# Binding a Paenibacillus PH domain-containing protein

The target is a PH (Pleckstrin Homology) domain-containing protein from Paenibacillus.

Target sequence: MDHIAVLPYYRIQREVTGLAQEIEMNARTMTLYSDRIVTKYREFLITEVFDMSFRRMGDEGGFFYLHTSTGVFPYMVEIDPEPFIRIFQQVSIARLK

Starting minibinder: MKIEDFSEKQKDFLASVFYYFAKETGRKEKIGLPPTEEEIKEAMKRYPEVEADLKNFNFNPNQ

Predicted starting complex, target first:
């Protein structure tokens, strides 16, 4: 099944190594399909995702949110996710008709 | 609000908040370092909705 859209996101993790704490920033991809959204470790059925929103945190990036039946999941993005959100809205509306 | 009261996942989220705060305020030398409690407090003043985010969002390790 071919994907419809992709959104790069990042996971910041605090790591304790020896006597120091470090910050790691891991690049990942969120992929939209007609029936699901796929992340590195988790899939969401389109029917379980109610909304997507974005909180800008500076010039370009911020926190992108999936609003789902199991909760709100925050994702750190470095680009404007509005194009991804608009495509999701189109897919979501098409499925409801 | 005490940093030690937050879960590890909440602390990871706060590190993300500080990443943006450091970029926006020109503190690039701080980005690779864990923020101090005072730095987190500064960042939360800049982004006042973070406190509600800490209470309301699912900080799932499987992102």

All structures and effects on binding here are computed predictions, not measurements.

## Helix 1 and the binder's loops

Claim: the Y20F/P34R variant is predicted to bind better than the starting design. Agree or disagree?

Result: Agree, by a wide margin, and it becomes the working design. Binder F20 still lies against target M57, G61, G62, F63 and M76, giving up tyrosine's hydrogen bonds to the G62 and V77 backbone. Binder R34 gains a backbone hydrogen bond with target Q21, plausibly because arginine has the NH that proline lacks. Binder R34 and K9 now sit near like charges, target R14 and R11 respectively. Either substitution could underlie the gain.

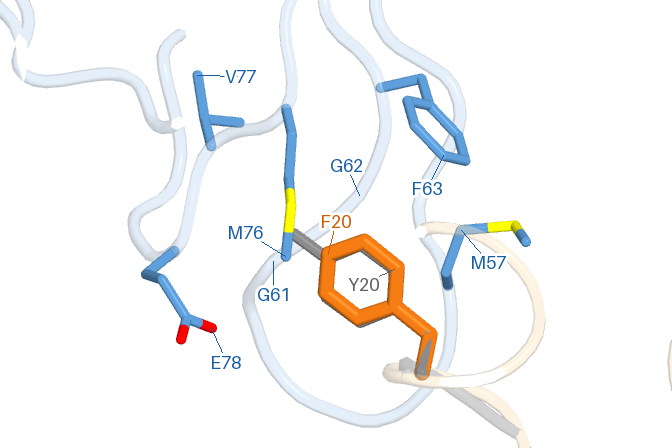
Binder Y20F beside target M57, F63 and M76, with the old side chain gray, the new one orange and target residues blue. Only one of the repeated predictions is pictured each time, with dashes for its possible hydrogen bonds; only those that persist from model to model count as bonds in the text.

How would binding shift if the binder took on S16L and N60D?

Result: It would likely weaken. Binder L16 reaches beyond target F63 to I12 and M76, and binder D60 gains a salt bridge with target R42. However, binder D12 loses its bonds to target R11 and the R14 backbone, suggesting that the bulkier leucine displaces helix 1.

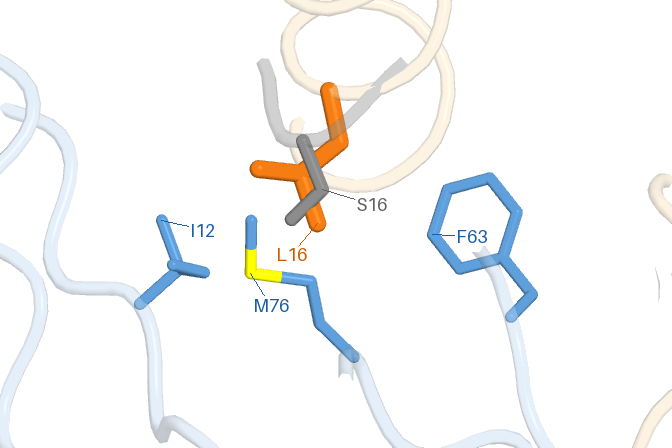
Binder S16L with target I12, F63 and M76.

Before N60Y and Q63R go on an order sheet, are they expected to hurt binding?

Result: No, they are predicted to be essentially neutral, and the working design stands. Binder Y60 rests on target F73, which asparagine only grazed, while binder position 63 loses its backbone hydrogen bond to target Y9. The two effects may cancel.

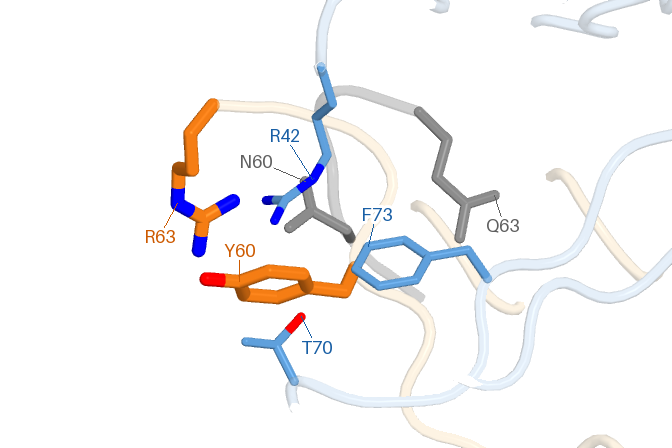
Binder Q63R and N60Y with target R42, T70 and F73, the old binder overlaid on the new pose.

## The hydrophobic face of helix 1

Is the F13N/K23E variant a poorer binder than the working design?

Result: Yes, it is predicted to be far poorer. Binder F13 lay against target F63, and binder K23 paired with target E78. The variant cannot be placed reliably, so its contacts are unknown, but shedding an aromatic ring and setting acid against acid could both be costly.

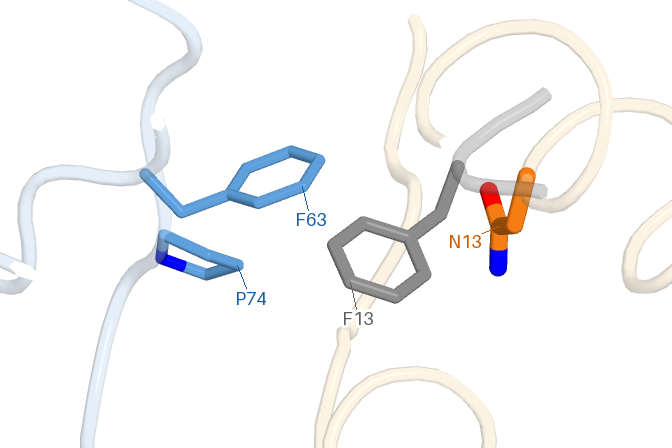
Binder F13N with target F63 and P74.

What is your call on S16L with Y19K: keep, cut or indifferent?

Result: Cut; predicted binding worsens sharply. Binder Y19 covered target I12, M25 and M76 and hydrogen-bonded to E78, while binder S16 touched target F63. No dependable pose emerges. Lysine probably suits this greasy patch poorly, and leucine may add crowding.

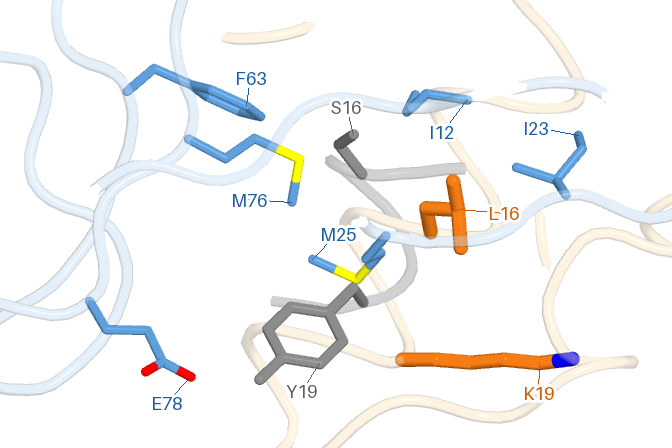
Binder Y19K and S16L with target I12, M25, F63, M76 and E78.

Claim: the F20M/R34K variant binds better than the working design. Agree or disagree?

Result: Disagree; it is modelled to bind far worse. Binder M20 keeps most of the ring's neighbours but loses target G62. Binder K34 still touches target Q21 without the backbone bond, and the one between binder G32 and target I23 also disappears. Flexible methionine may seat the helix less well, though its effect is not isolated.

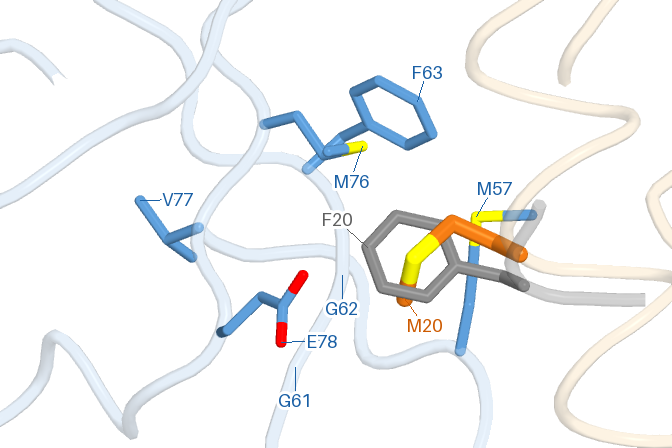
Binder F20M with target M57, G61, G62, F63 and M76.

## The middle loop and the target's arginines

How would binding shift with G32Y and L33I?

Result: It is predicted to weaken greatly. Both new side chains contact target I23, but binder position 32 loses its backbone hydrogen bond to that residue. Glycine may permit a loop shape that larger residues resist.

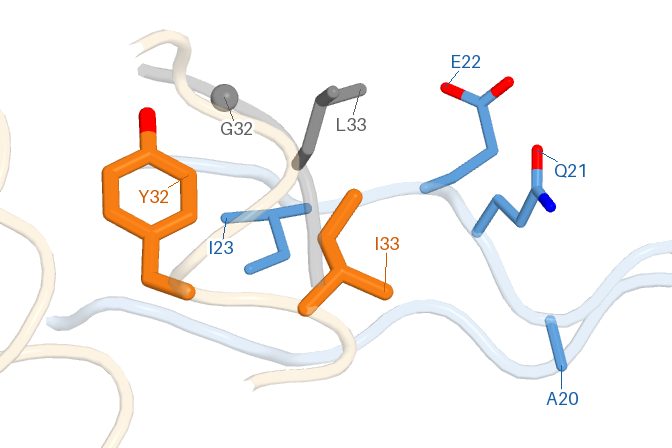
Binder L33I and G32Y with target Q21, E22 and I23, the old binder overlaid on the new pose.

Would ordering the binder with D12N and R34S hurt binding?

Result: Yes, predicted binding suffers. Binder S34 preserves the contacts with target Q21. Binder N12 still bonds to the backbone of target R14 but, being neutral, loses the salt bridges to R11 and R14, which seems the likelier cost.

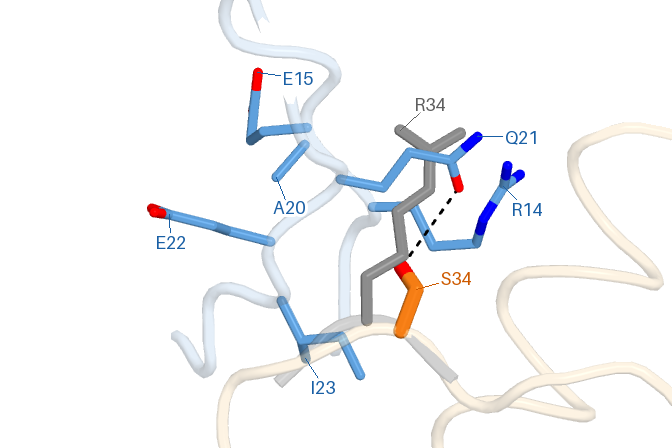
Binder R34S with target R14, Q21 and E22.

Is the D12A/E49M variant a poorer binder than the working design?

Result: Yes, it is computed to be poorer. Binder A12 loses all of aspartate's bonds to target R11 and R14, and binder E8 also lets go of R14. Binder M49 still touches target R55 but cannot form glutamate's salt bridge. These arginines appear to favor acidic partners.

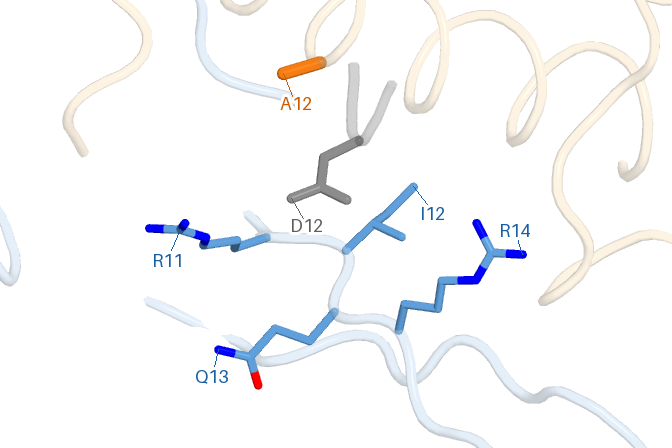
Binder D12A with target R11, Q13 and R14.

Keep, cut or indifferent: K9E, R34A and N60D together?

Result: Keep; predicted binding improves, and all three enter the working design. Binder E9 and A34 remove positive charges near target R11 and R14, and A34 retains the backbone bond with target Q21. Binder D60 turns a glancing contact with target R42 into a salt bridge. Better charge matching is a plausible explanation, though the contributions cannot be separated.

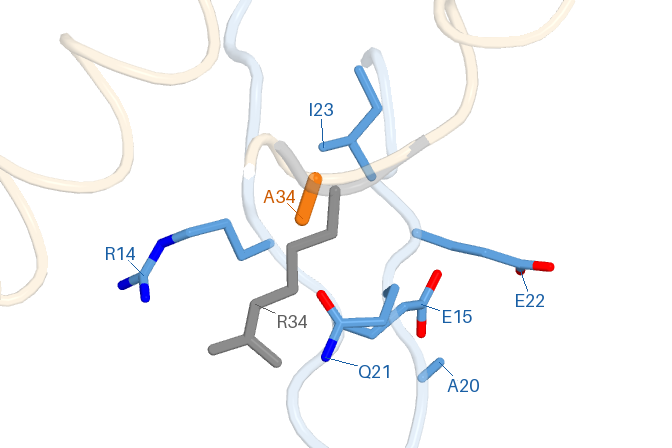
Binder R34A with target R14, Q21 and E22.

Claim: the E24K/A34S variant binds better than the working design. Agree or disagree?

Result: Disagree; its predicted binding is much worse. Binder position 24 merely trades a faint contact with target G58 for one with M57. The middle loop, however, loses both backbone bonds, from binder position 34 to target Q21 and from binder G32 to target I23. Serine kept the Q21 bond earlier, so it may not be responsible.

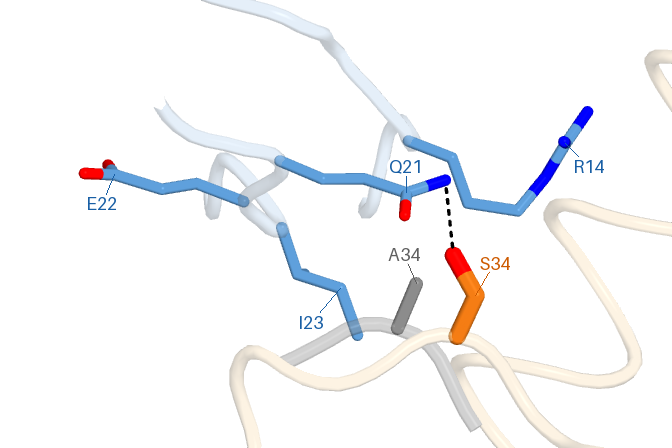
Binder A34S with target R14, Q21 and I23.

How would binding shift if the binder took on E24R and A34R?

Result: It is expected to fall steeply. Binder R24 only brushes target M57 and G58, and the same two loop bonds vanish. An earlier working design accommodated R34, so suspicion falls on charge reversal at binder position 24, although its direct contacts do not explain why.

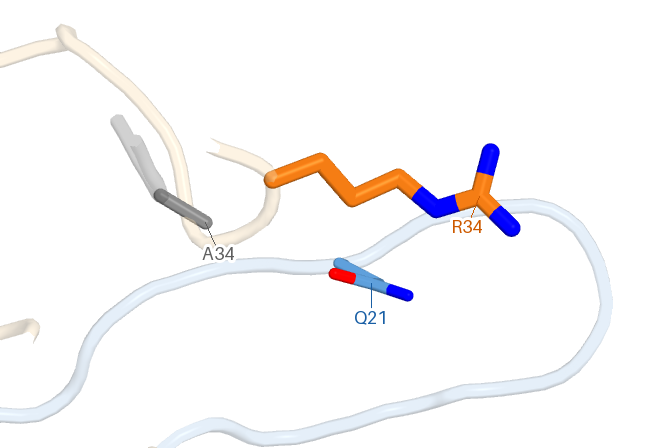
Binder A34R with target Q21, the old binder overlaid on the new pose.

## The binder's tail, middle loop and start of helix 1

Before A34R and F57A are ordered together, should you expect them to hurt binding?

Result: No, they are predicted to help, and both join the working design. Binder R34 keeps the backbone bond with target Q21 despite nearing target R14. Binder A57 retains target P74 but gives up V72 and Y65, and binder D53 now lies against that tyrosine. These contacts do not readily explain the gain.

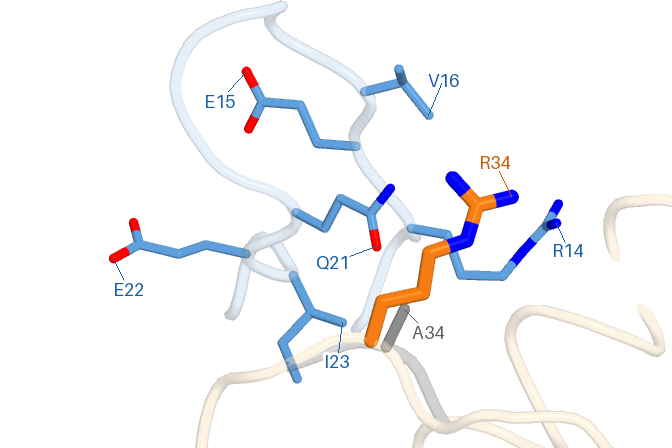
Binder A34R with target R14, E15 and Q21.

Is the L33K/K55F variant a poorer binder than the working design?

Result: Yes, it is modelled as poorer. Binder K33 adds a salt bridge to target E22, which leucine only touched, while binder position 55 has no lasting target contact before or after. The interface offers no clear cause; the cost may lie within the binder.

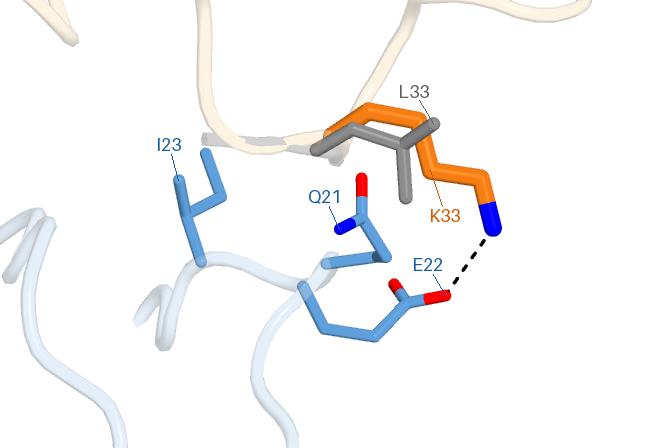
Binder L33K with target Q21, E22 and I23.

What is your call on K11W with F59E: keep, cut or indifferent?

Result: Cut; computed binding is far worse. Binder W11 stays against target R14 without lysine's like charge, but binder E59 loses the ring's contact with target P74, and binder A57 loses P74 too. A carboxylate is probably a poor match for that nonpolar proline.

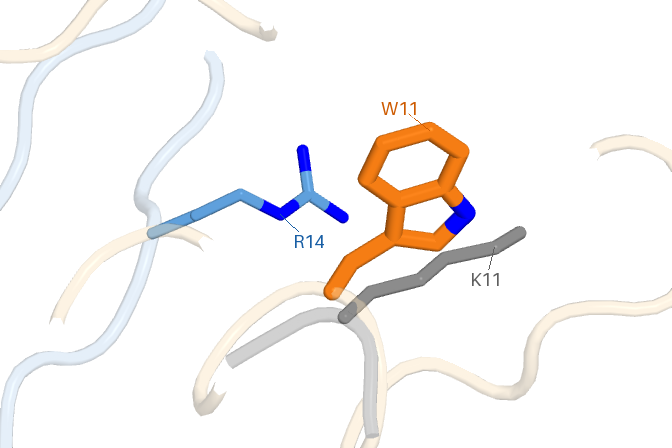
Binder K11W with target R14.

Claim: the K11Y/G32V/F59Y variant binds better than the working design. Agree or disagree?

Result: Disagree; it is predicted to bind much worse. Binder Y59 still meets target P74, but binder Y11 leaves target R14, and binder E8 and D12 lose hydrogen bonds there. Binder V32 forfeits the backbone bond with target I23, again suggesting that the loop needs glycine.

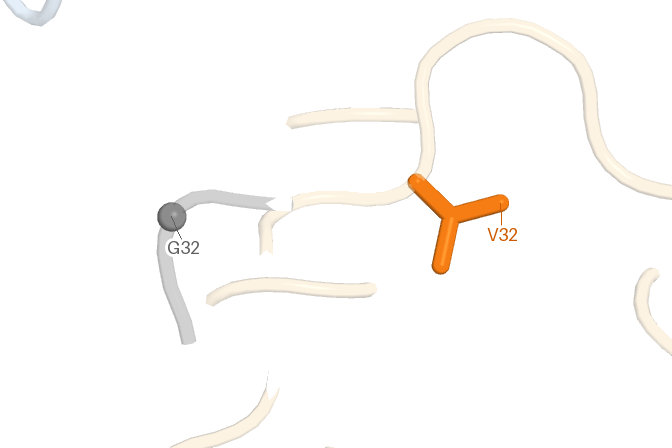
Binder G32V, the old binder overlaid on the new pose, with no target residue close enough to draw.

## The whole interface

The best design overall carries K9E, Y20F, P34R, F57A and N60D, and is predicted to bind far better than the start.

Final sequence: MKIEDFSEEQKDFLASVFYFFAKETGRKEKIGLRPTEEEIKEAMKRYPEVEADLKNANFDPNQ

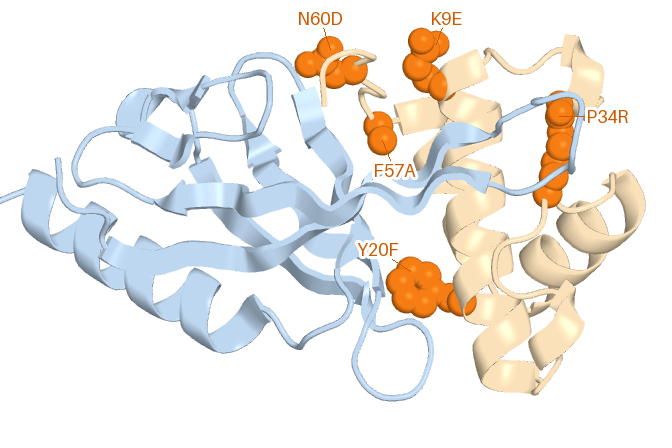
The final complex, target pale blue and binder pale orange, with side chains that differ from the start as orange spheres.

Because substitutions always came in groups, preferences at single positions are inferences. The predictions favor aromatic binder residues at 13, 19 and 20 over the target's hydrophobic surface around F63 and M76, with a small residue at binder position 16. In the binder's tail, they favor a ring at 59 against target P74, while alanine suffices at 57.

Around that core, they favor complementary charges: binder E8 and D12 at the target's R11/R14 patch, binder D53 at target R55, binder D60 at target R42, and binder K23 at target E78. The middle loop does best with its backbone paired to target Q21 and I23, with glycine at binder position 32 and arginine or alanine at 34.

In the binder, the predictions argue against bulk at 11, 16 or 32, removing the acid at 12, positive charge at 24, and replacing the core aromatics with polar or flexible side chains. An added contact is no guarantee of better predicted binding, especially when backbone hydrogen bonds are lost in exchange.